The target is a polyketide cyclase from Cellulomonas.

Target sequence: MGRVTSIPIDAVVRSFPVDAATAWELVADLRNHERWIPLTRVSLDGPARVGARVTAVSGPFARRGFPGLADVMTIDRYDPPAGAEPGVATFTKTGHVLKGHASIVVVAAGPSSSRVFWSEDVYLAGPLPRRLTGALVSPFLGAMVRYALMRARQDARATDRLRNR

Starting nanobody, numbered sequentially along the chain: QVQLQESGGGLVQPGGSLRLSCAASGSIFDFFITGWYRQAPGKQRELVAAIYGSSTEFYADSVKGRFTISRDNAKNTVYLQMNSLKPEDTAVYYCTALLREDLRAYWGQGTQVTVSS

Structure prediction before any mutation:
Amino acid sequence: MGRVTSIPIDAVVRSFPVDAATAWELVADLRNHERWIPLTRVSLDGPARVGARVTAVSGPFARRGFPGLADVMTIDRYDPPAGAEPGVATFTKTGHVLKGHASIVVVAAGPSSSRVFWSEDVYLAGPLPRRLTGALVSPFLGAMVRYALMRARQDARATDRLRNR
Amino acid sequence: QVQLQESGGGLVQPGGSLRLSCAASGSIFDFFITGWYRQAPGKQRELVAAIYGSSTEFYADSVKGRFTISRDNAKNTVYLQMNSLKPEDTAVYYCTALLREDLRAYWGQGTQVTVSS
Repeated sequence: MGRVTSIPIDAVVRSFPVDAATAWELVADLRNHERWIPLTRVSLDGPARVGARVTAVSGPFARRGFPGLADVMTIDRYDPPAGAEPGVATFTKTGHVLKGHASIVVVAAGPSSSRVFWSEDVYLAGPLPRRLTGALVSPFLGAMVRYALMRARQDARATDRLRNR
Repeated sequence: QVQLQESGGGLVQPGGSLRLSCAASGSIFDFFITGWYRQAPGKQRELVAAIYGSSTEFYADSVKGRFTISRDNAKNTVYLQMNSLKPEDTAVYYCTALLREDLRAYWGQGTQVTVSS
């Protein structure tokens, strides 16, 4: 078990115009992330549950199956929202390059509204100090997360319209 | 075990002000999110205001510009300053905190705020 010290980005927060359960179904299912994150494919070993392995590969041809930057994760916690209890999903990054942790938290803000918190605490494997590599990657991760959540919010509106048909 | 205790609720006329306090038994630096929810009779609990990280604040649209959340690290207390109160602000207000280490939600017992003539 390695020591983990990093400089995490603050969680990116976004309001969703759907209840917490609906927001959870969208953002906590990591297969949906490939729809939002450019040049990325995502695979999941079976259903989303504790212990499942998630692999996200990013690169110019990653969606065609070619190699790229792999972000390999194990799901540590997968607790859907229940009443006033937040939904919580946490991940440990176990790939060759990207190390650290990520979390997605979904809280109810009202009967038809919710807030999603997505944090990445990531550093690069190798000999460089974890705080340095974490600081270098955090702005890019923050930008990616903000973009992905914008896209997810658009999908939340579309999903809500389908459920209301 | 984290315990949260609210105070400062009461009866106030429209346009008035109240300050709610939430004293925590553990350090508020250990919380991922601290904040206030409210529940009016017959309605679901809704987010009012929350604070995350060093200074990031969130407000429900219905209270933005009227309510201010803050924290006092020396007193281990989170505050909700409520100005320009309206009858629709009438509710039980709950302090909540999500502990950083386990990401579990902890709730206070609630304090009644009533805005009425």

All structures and binding effects described here are computed predictions, not measurements.

Problem: Is binding lost with the nanobody swaps T to D at position 56 and L to F at position 98?

Solution: No, it's predicted to improve, and this candidate becomes the reference. The starting design has no reliable placement on the target. Now F98 in CDR3 rests against the target's P86, V88 and V105, a nonpolar patch suited to an aromatic ring. D56 in CDR2 finds no lasting partner, though neither swap is tested alone.

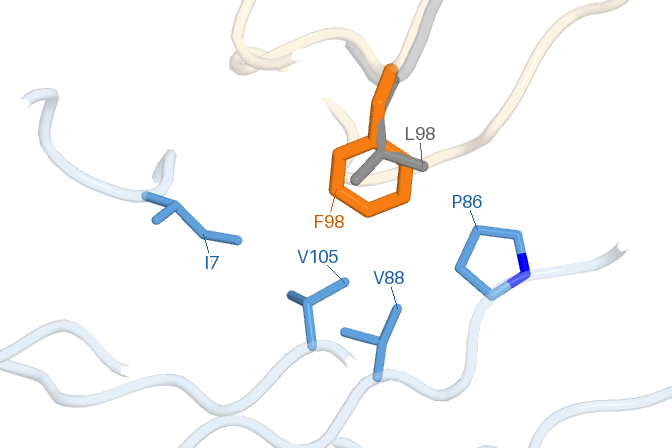
L to F at position 98 near target P86, V88 and V105, with the old side chain gray, the new one orange and target residues blue. In every panel, a dashed line is a polar contact in that particular model; some don't hold up in repeat predictions, and the text doesn't count them.

Problem: Should Y to G at position 52 with F to L at position 98 be considered a gain-of-binding variant?

Solution: No, predicted binding falls sharply, and the placement becomes uncertain. The swaps remove the CDR2 ring touching target F117 and the CDR3 ring covering the P86 patch. Either loss could be responsible.

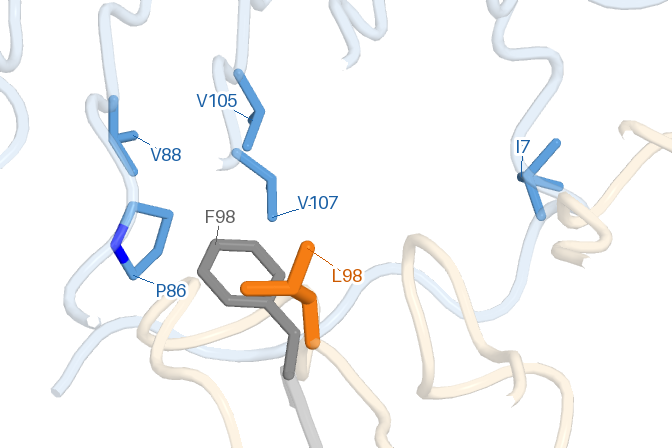
F to L at position 98 near target P86, V88 and V105.

Problem: Would R to K at position 100 with L to V at position 103 make a stronger or a weaker binder?

Solution: Much weaker, the prediction suggests, with no dependable pose. In the reference's CDR3, R100 leans on target I7, while L103 touches V88 and T90 and hydrogen-bonds through its backbone to R77. Both swaps look conservative, but valine has less reach and lysine lacks arginine's flat tip.

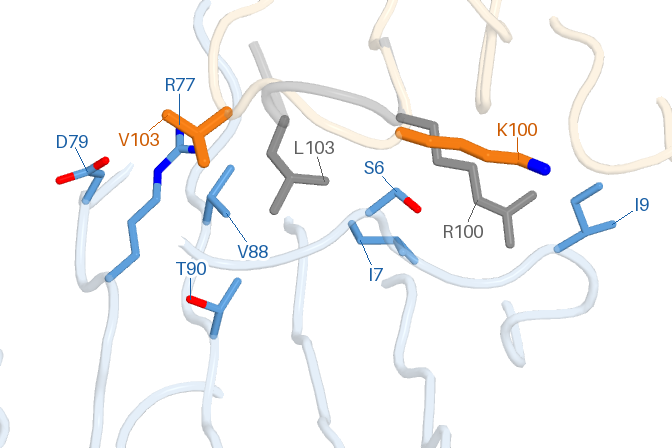
R to K at position 100 and L to V at position 103, overlaid on the earlier pose near target I7, R77, V88 and T90.

Problem: Do Y to R at position 52, R to L at position 100 and R to N at position 104 weaken the interaction?

Solution: Yes, the modelled interaction weakens greatly and has no settled geometry. The nanobody's R104 only grazes target R77, so disturbing Y52 against target F117 or R100 against target I7 seems the likelier cause.

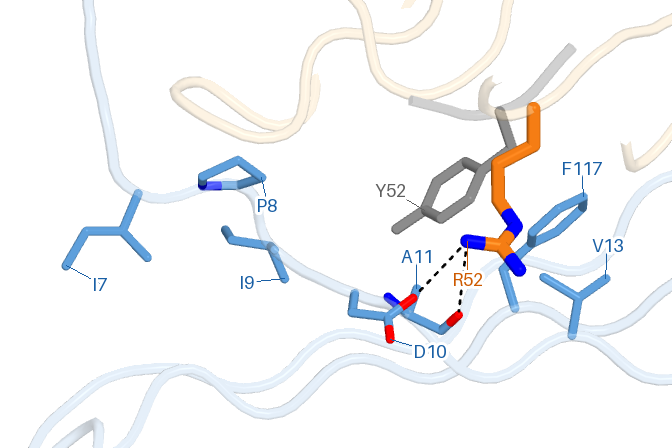
Y to R at position 52 near target I9, V13 and F117.

Problem: Is binding lost with A to L at position 105?

Solution: No, a large gain is predicted, making this the reference. The CDR3 alanine reaches only target P86, whereas leucine lies along A84, E85 and P86, probably filling spare room against that loop. Elsewhere, the nanobody's I33 and Y52 pick up target V107, and D56 forms a salt bridge with target R115 as F58 leaves it.

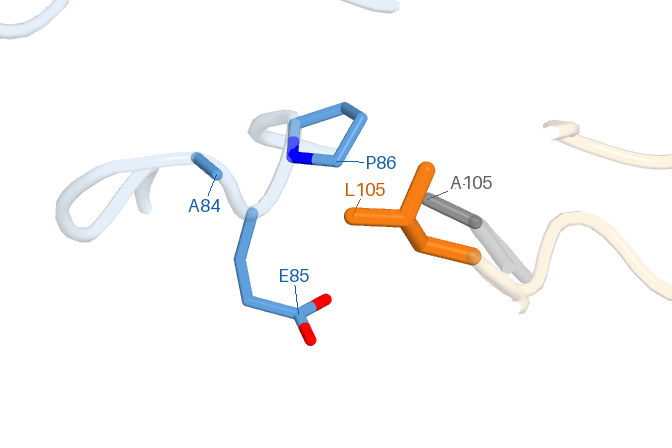
A to L at position 105 beside target A84, E85 and P86.

Problem: Should F to L at position 32 with L to W at position 105 be considered a gain-of-binding variant?

Solution: No, it loses a great deal of predicted binding. In CDR1, residue 32 keeps target F117 but trades A11 and V105 for I7. W105 holds only target P86. The nanobody's I33, F98 and L103 also lose contacts, though F58 regains target R115. Tryptophan may be too bulky to lie along the loop.

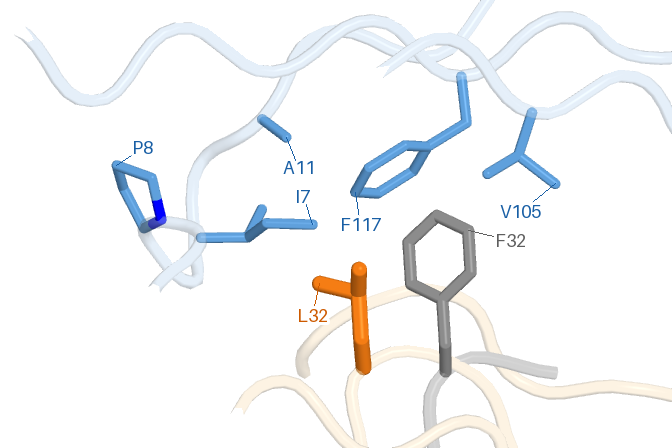
F to L at position 32 near target I7, A11, V105 and F117.

Problem: Would E to T at position 57 with D to T at position 102 make a stronger or a weaker binder?

Solution: Weaker, going by the prediction. Residue 57 still just brushes target R115, and residue 102 keeps its backbone hydrogen bond to target R77, so the contacts don't explain the decline. Removing negative charges near arginines might contribute.

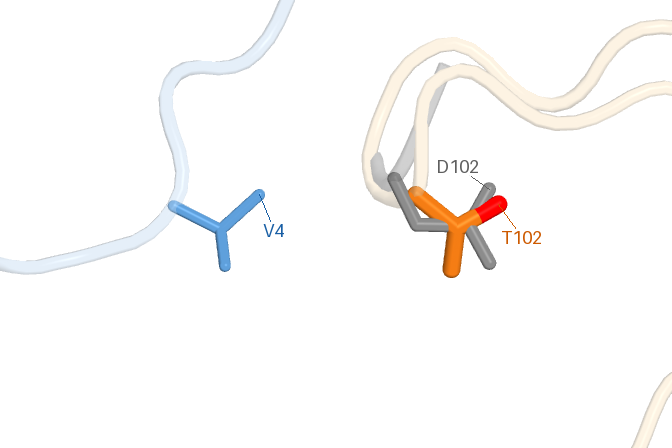
D to T at position 102 near target V4.

Problem: Do S to D at position 54 and L to Y at position 105 weaken the interaction?

Solution: Yes, the predicted interaction is far weaker, and the pose is no longer trustworthy. S54 in CDR2 hardly meets target I9, while L105 fits along the target's A84 to P86. A large ring at 105 is again suspect, although the added charge at 54 could also matter.

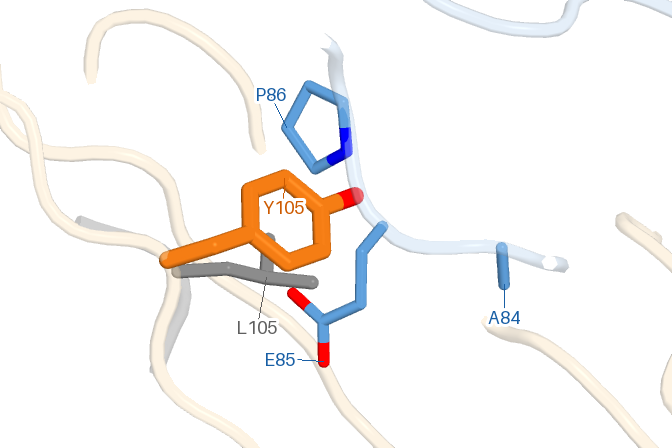
L to Y at position 105 beside target A84, E85 and P86.

Problem: Is binding lost with F to L at position 32 and R to P at position 100?

Solution: No, the model shows a gain, and the reference moves here. L32 gives up target A11 and V105 but nestles among the nonpolar I7, I9 and F117. P100 lets go of target P8, stays against I7 and adds a backbone-to-backbone hydrogen bond with it. The nanobody's Y52, D56 and F58 gain contact with target A109, R115 and G110, respectively. Since L32 works here, tryptophan looks more responsible for the earlier loss.

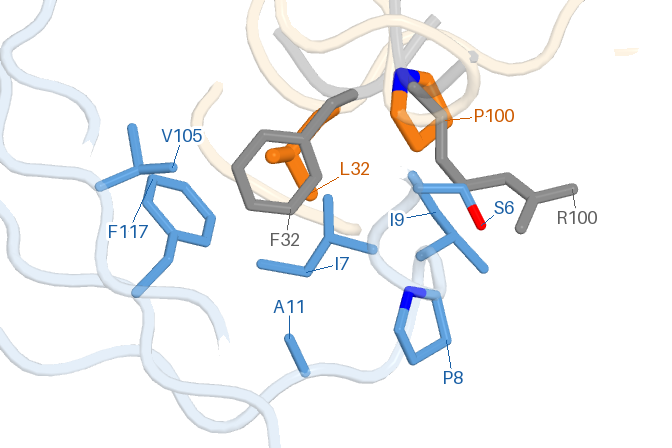
F to L at position 32 and R to P at position 100 near target I7, I9 and F117.

Problem: Should Y to W at position 52 with F to D at position 58 be considered a gain-of-binding variant?

Solution: No, computed binding drops steeply. W52 keeps target V107, R115 and F117, but loses A109 and tyrosine's hydrogen bond to the A108 backbone. In CDR2, D58 exchanges contact with target A109 and G110 for a salt bridge to R115. The nanobody's D56 stops nestling against that arginine, and L105 slips off target A84. The new bridge apparently cannot offset these losses.

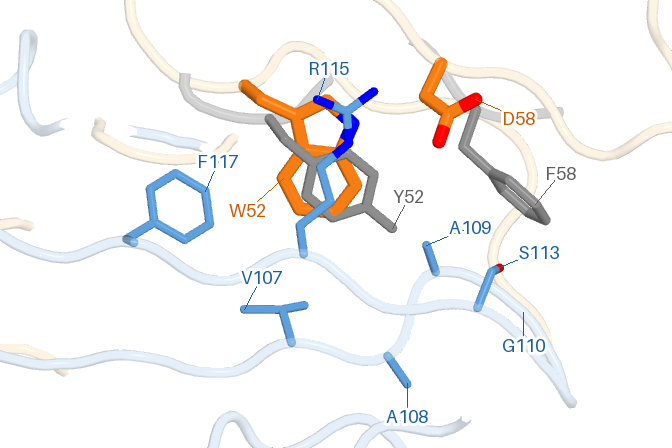
Y to W at position 52 and F to D at position 58 near target A108, A109, R115 and F117.

Problem: Would E to R at position 101 make a stronger or a weaker binder?

Solution: Far weaker, as modelled. This CDR3 residue only skims target T5 and S6 before and after the charge reversal, so its contacts offer no explanation.

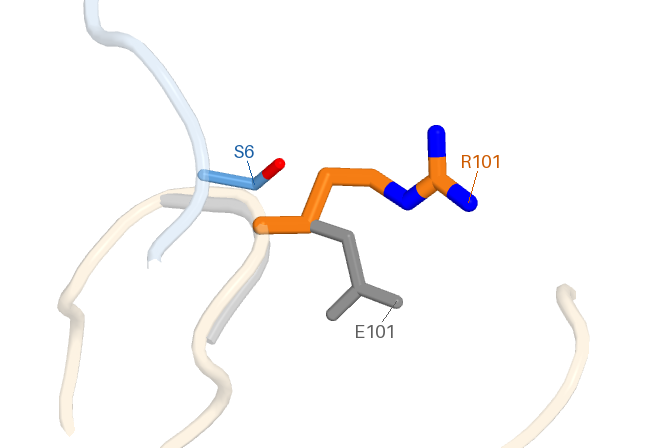
E to R at position 101 near target S6.

Problem: Do F to W at position 58, P to S at position 100 and L to F at position 103 weaken the interaction?

Solution: No, the predicted interaction is essentially unaffected, and the reference stays. W58 adds a hydrogen bond to the target's A109 backbone. F103 leaves target I7 but spreads across V88, T90, S103 and V105. Meanwhile, S100 has no persistent contact and L32 loses target I9, so gains and losses may cancel.

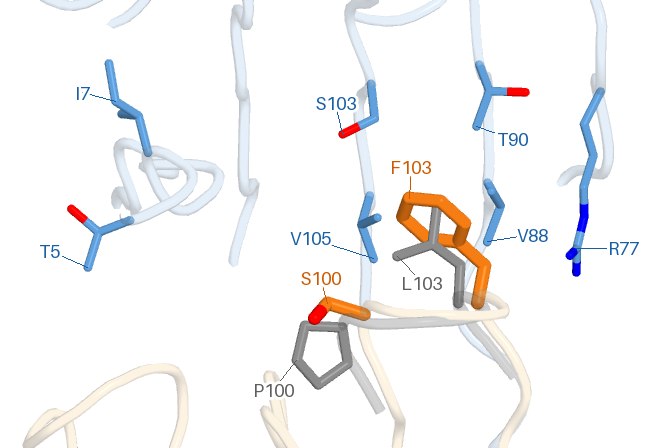
P to S at position 100 and L to F at position 103 near target I7, V88, T90 and V105.

Problem: Is binding lost with L to M at position 32, Y to E at position 52 and P to L at position 100?

Solution: Yes, predicted binding declines heavily, leaving no convincing pose. L32 and P100 both sit against target I7 in the reference. Glutamate also replaces the ring covering target V107 and F117, probably a poor setting for a charge, though the swaps can't be separated.

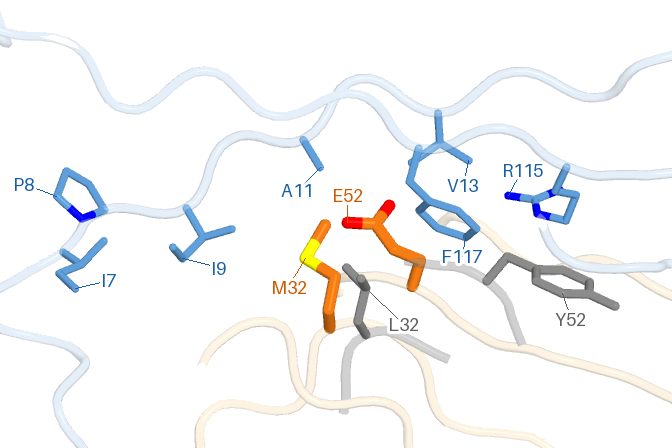
L to M at position 32 and Y to E at position 52 near target I7, I9, R115 and F117.

Problem: Should F to V at position 31, Y to Q at position 52 and F to Y at position 98 be considered a gain-of-binding variant?

Solution: No, it is predicted to bind far worse, and its placement is doubtful. F31 in CDR1 has only glancing contact with target I9. More plausible causes are losing the ring at 52 and bringing a hydroxyl to the nonpolar patch under F98.

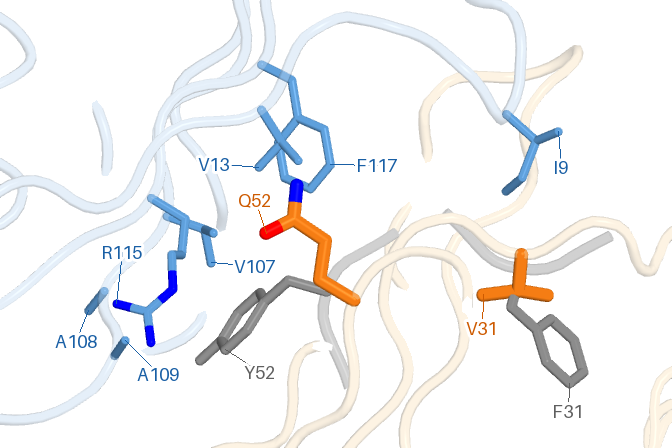
F to V at position 31 and Y to Q at position 52, overlaid on the earlier pose near target I9, V107 and F117.

Problem: Would F to D at position 58, P to R at position 100 and E to R at position 101 make a stronger or a weaker binder?

Solution: Stronger, by prediction, so this becomes the reference. D58 again leaves target A109 and G110 to pair with R115. The restored R100 keeps proline's contacts with target I7, adds hydrogen bonds to S6 and the I7 backbone, and reaches I9, as does the nanobody's F29. These gains seem to outweigh Y52 releasing target A108 and A109, and D56 lying less closely against R115. R101 remains peripheral, and its poor showing alone suggests that context matters.

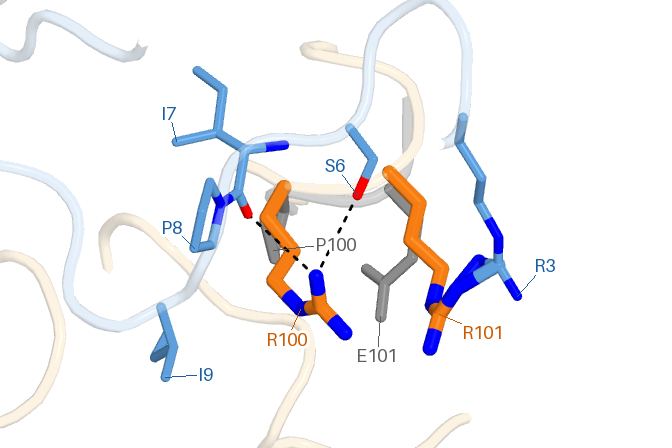
P to R at position 100 and E to R at position 101 near target S6, I7 and I9.

Problem: Do R to Y at position 101 and L to S at position 103 weaken the interaction?

Solution: Yes, the computed interaction weakens severely, with no clear pose. R101 contributes little direct contact, but L103 rests on target I7 and V88. A small polar serine probably cannot replace that nonpolar surface.

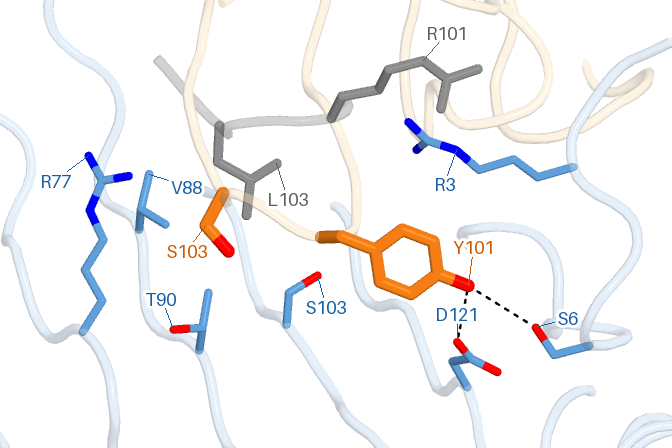
R to Y at position 101 and L to S at position 103 near target S6, R77, V88 and T90.

The best design overall is the reference carrying D58, R100 and R101, along with the earlier L32, D56, F98 and L105. It is predicted to bind far better than the start, with a confidently modelled interface.

Final sequence: QVQLQESGGGLVQPGGSLRLSCAASGSIFDFLITGWYRQAPGKQRELVAAIYGSSDEDYADSVKGRFTISRDNAKNTVYLQMNSLKPEDTAVYYCTAFLRRDLRLYWGQGTQVTVSS

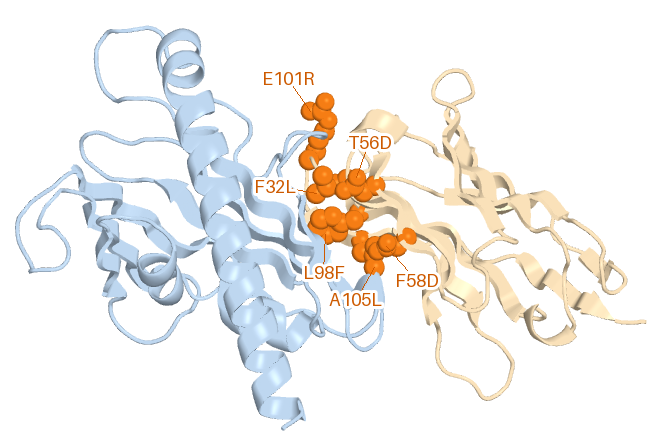
The final complex, with the target pale blue, the nanobody pale orange and side chains that differ from the start as orange spheres.

For this target, the predictions favor a mostly nonpolar interface with well-placed polar links. The clearest preference is leucine at nanobody position 105, against the target's A84 to P86 loop. The best design also uses F98 over target P86, V88 and V105, Y52 over V107, R115 and F117, and L32 against I7 and F117. Position 103 appears to need a sizeable hydrophobe, leucine or perhaps phenylalanine, near target V88.

Among the polar links, the nanobody's D56 and D58 pair with target R115, the backbone at 102 and 103 bonds to target R77, and R100 bonds to target S6 and I7, where proline also works.

The predictions argue against replacing Y52 or F98, putting large rings at 105, shrinking 103, or reversing the charge at 101 on its own. Apart from that last case, these warnings come from combined swaps, so the blame on any one position is an inference.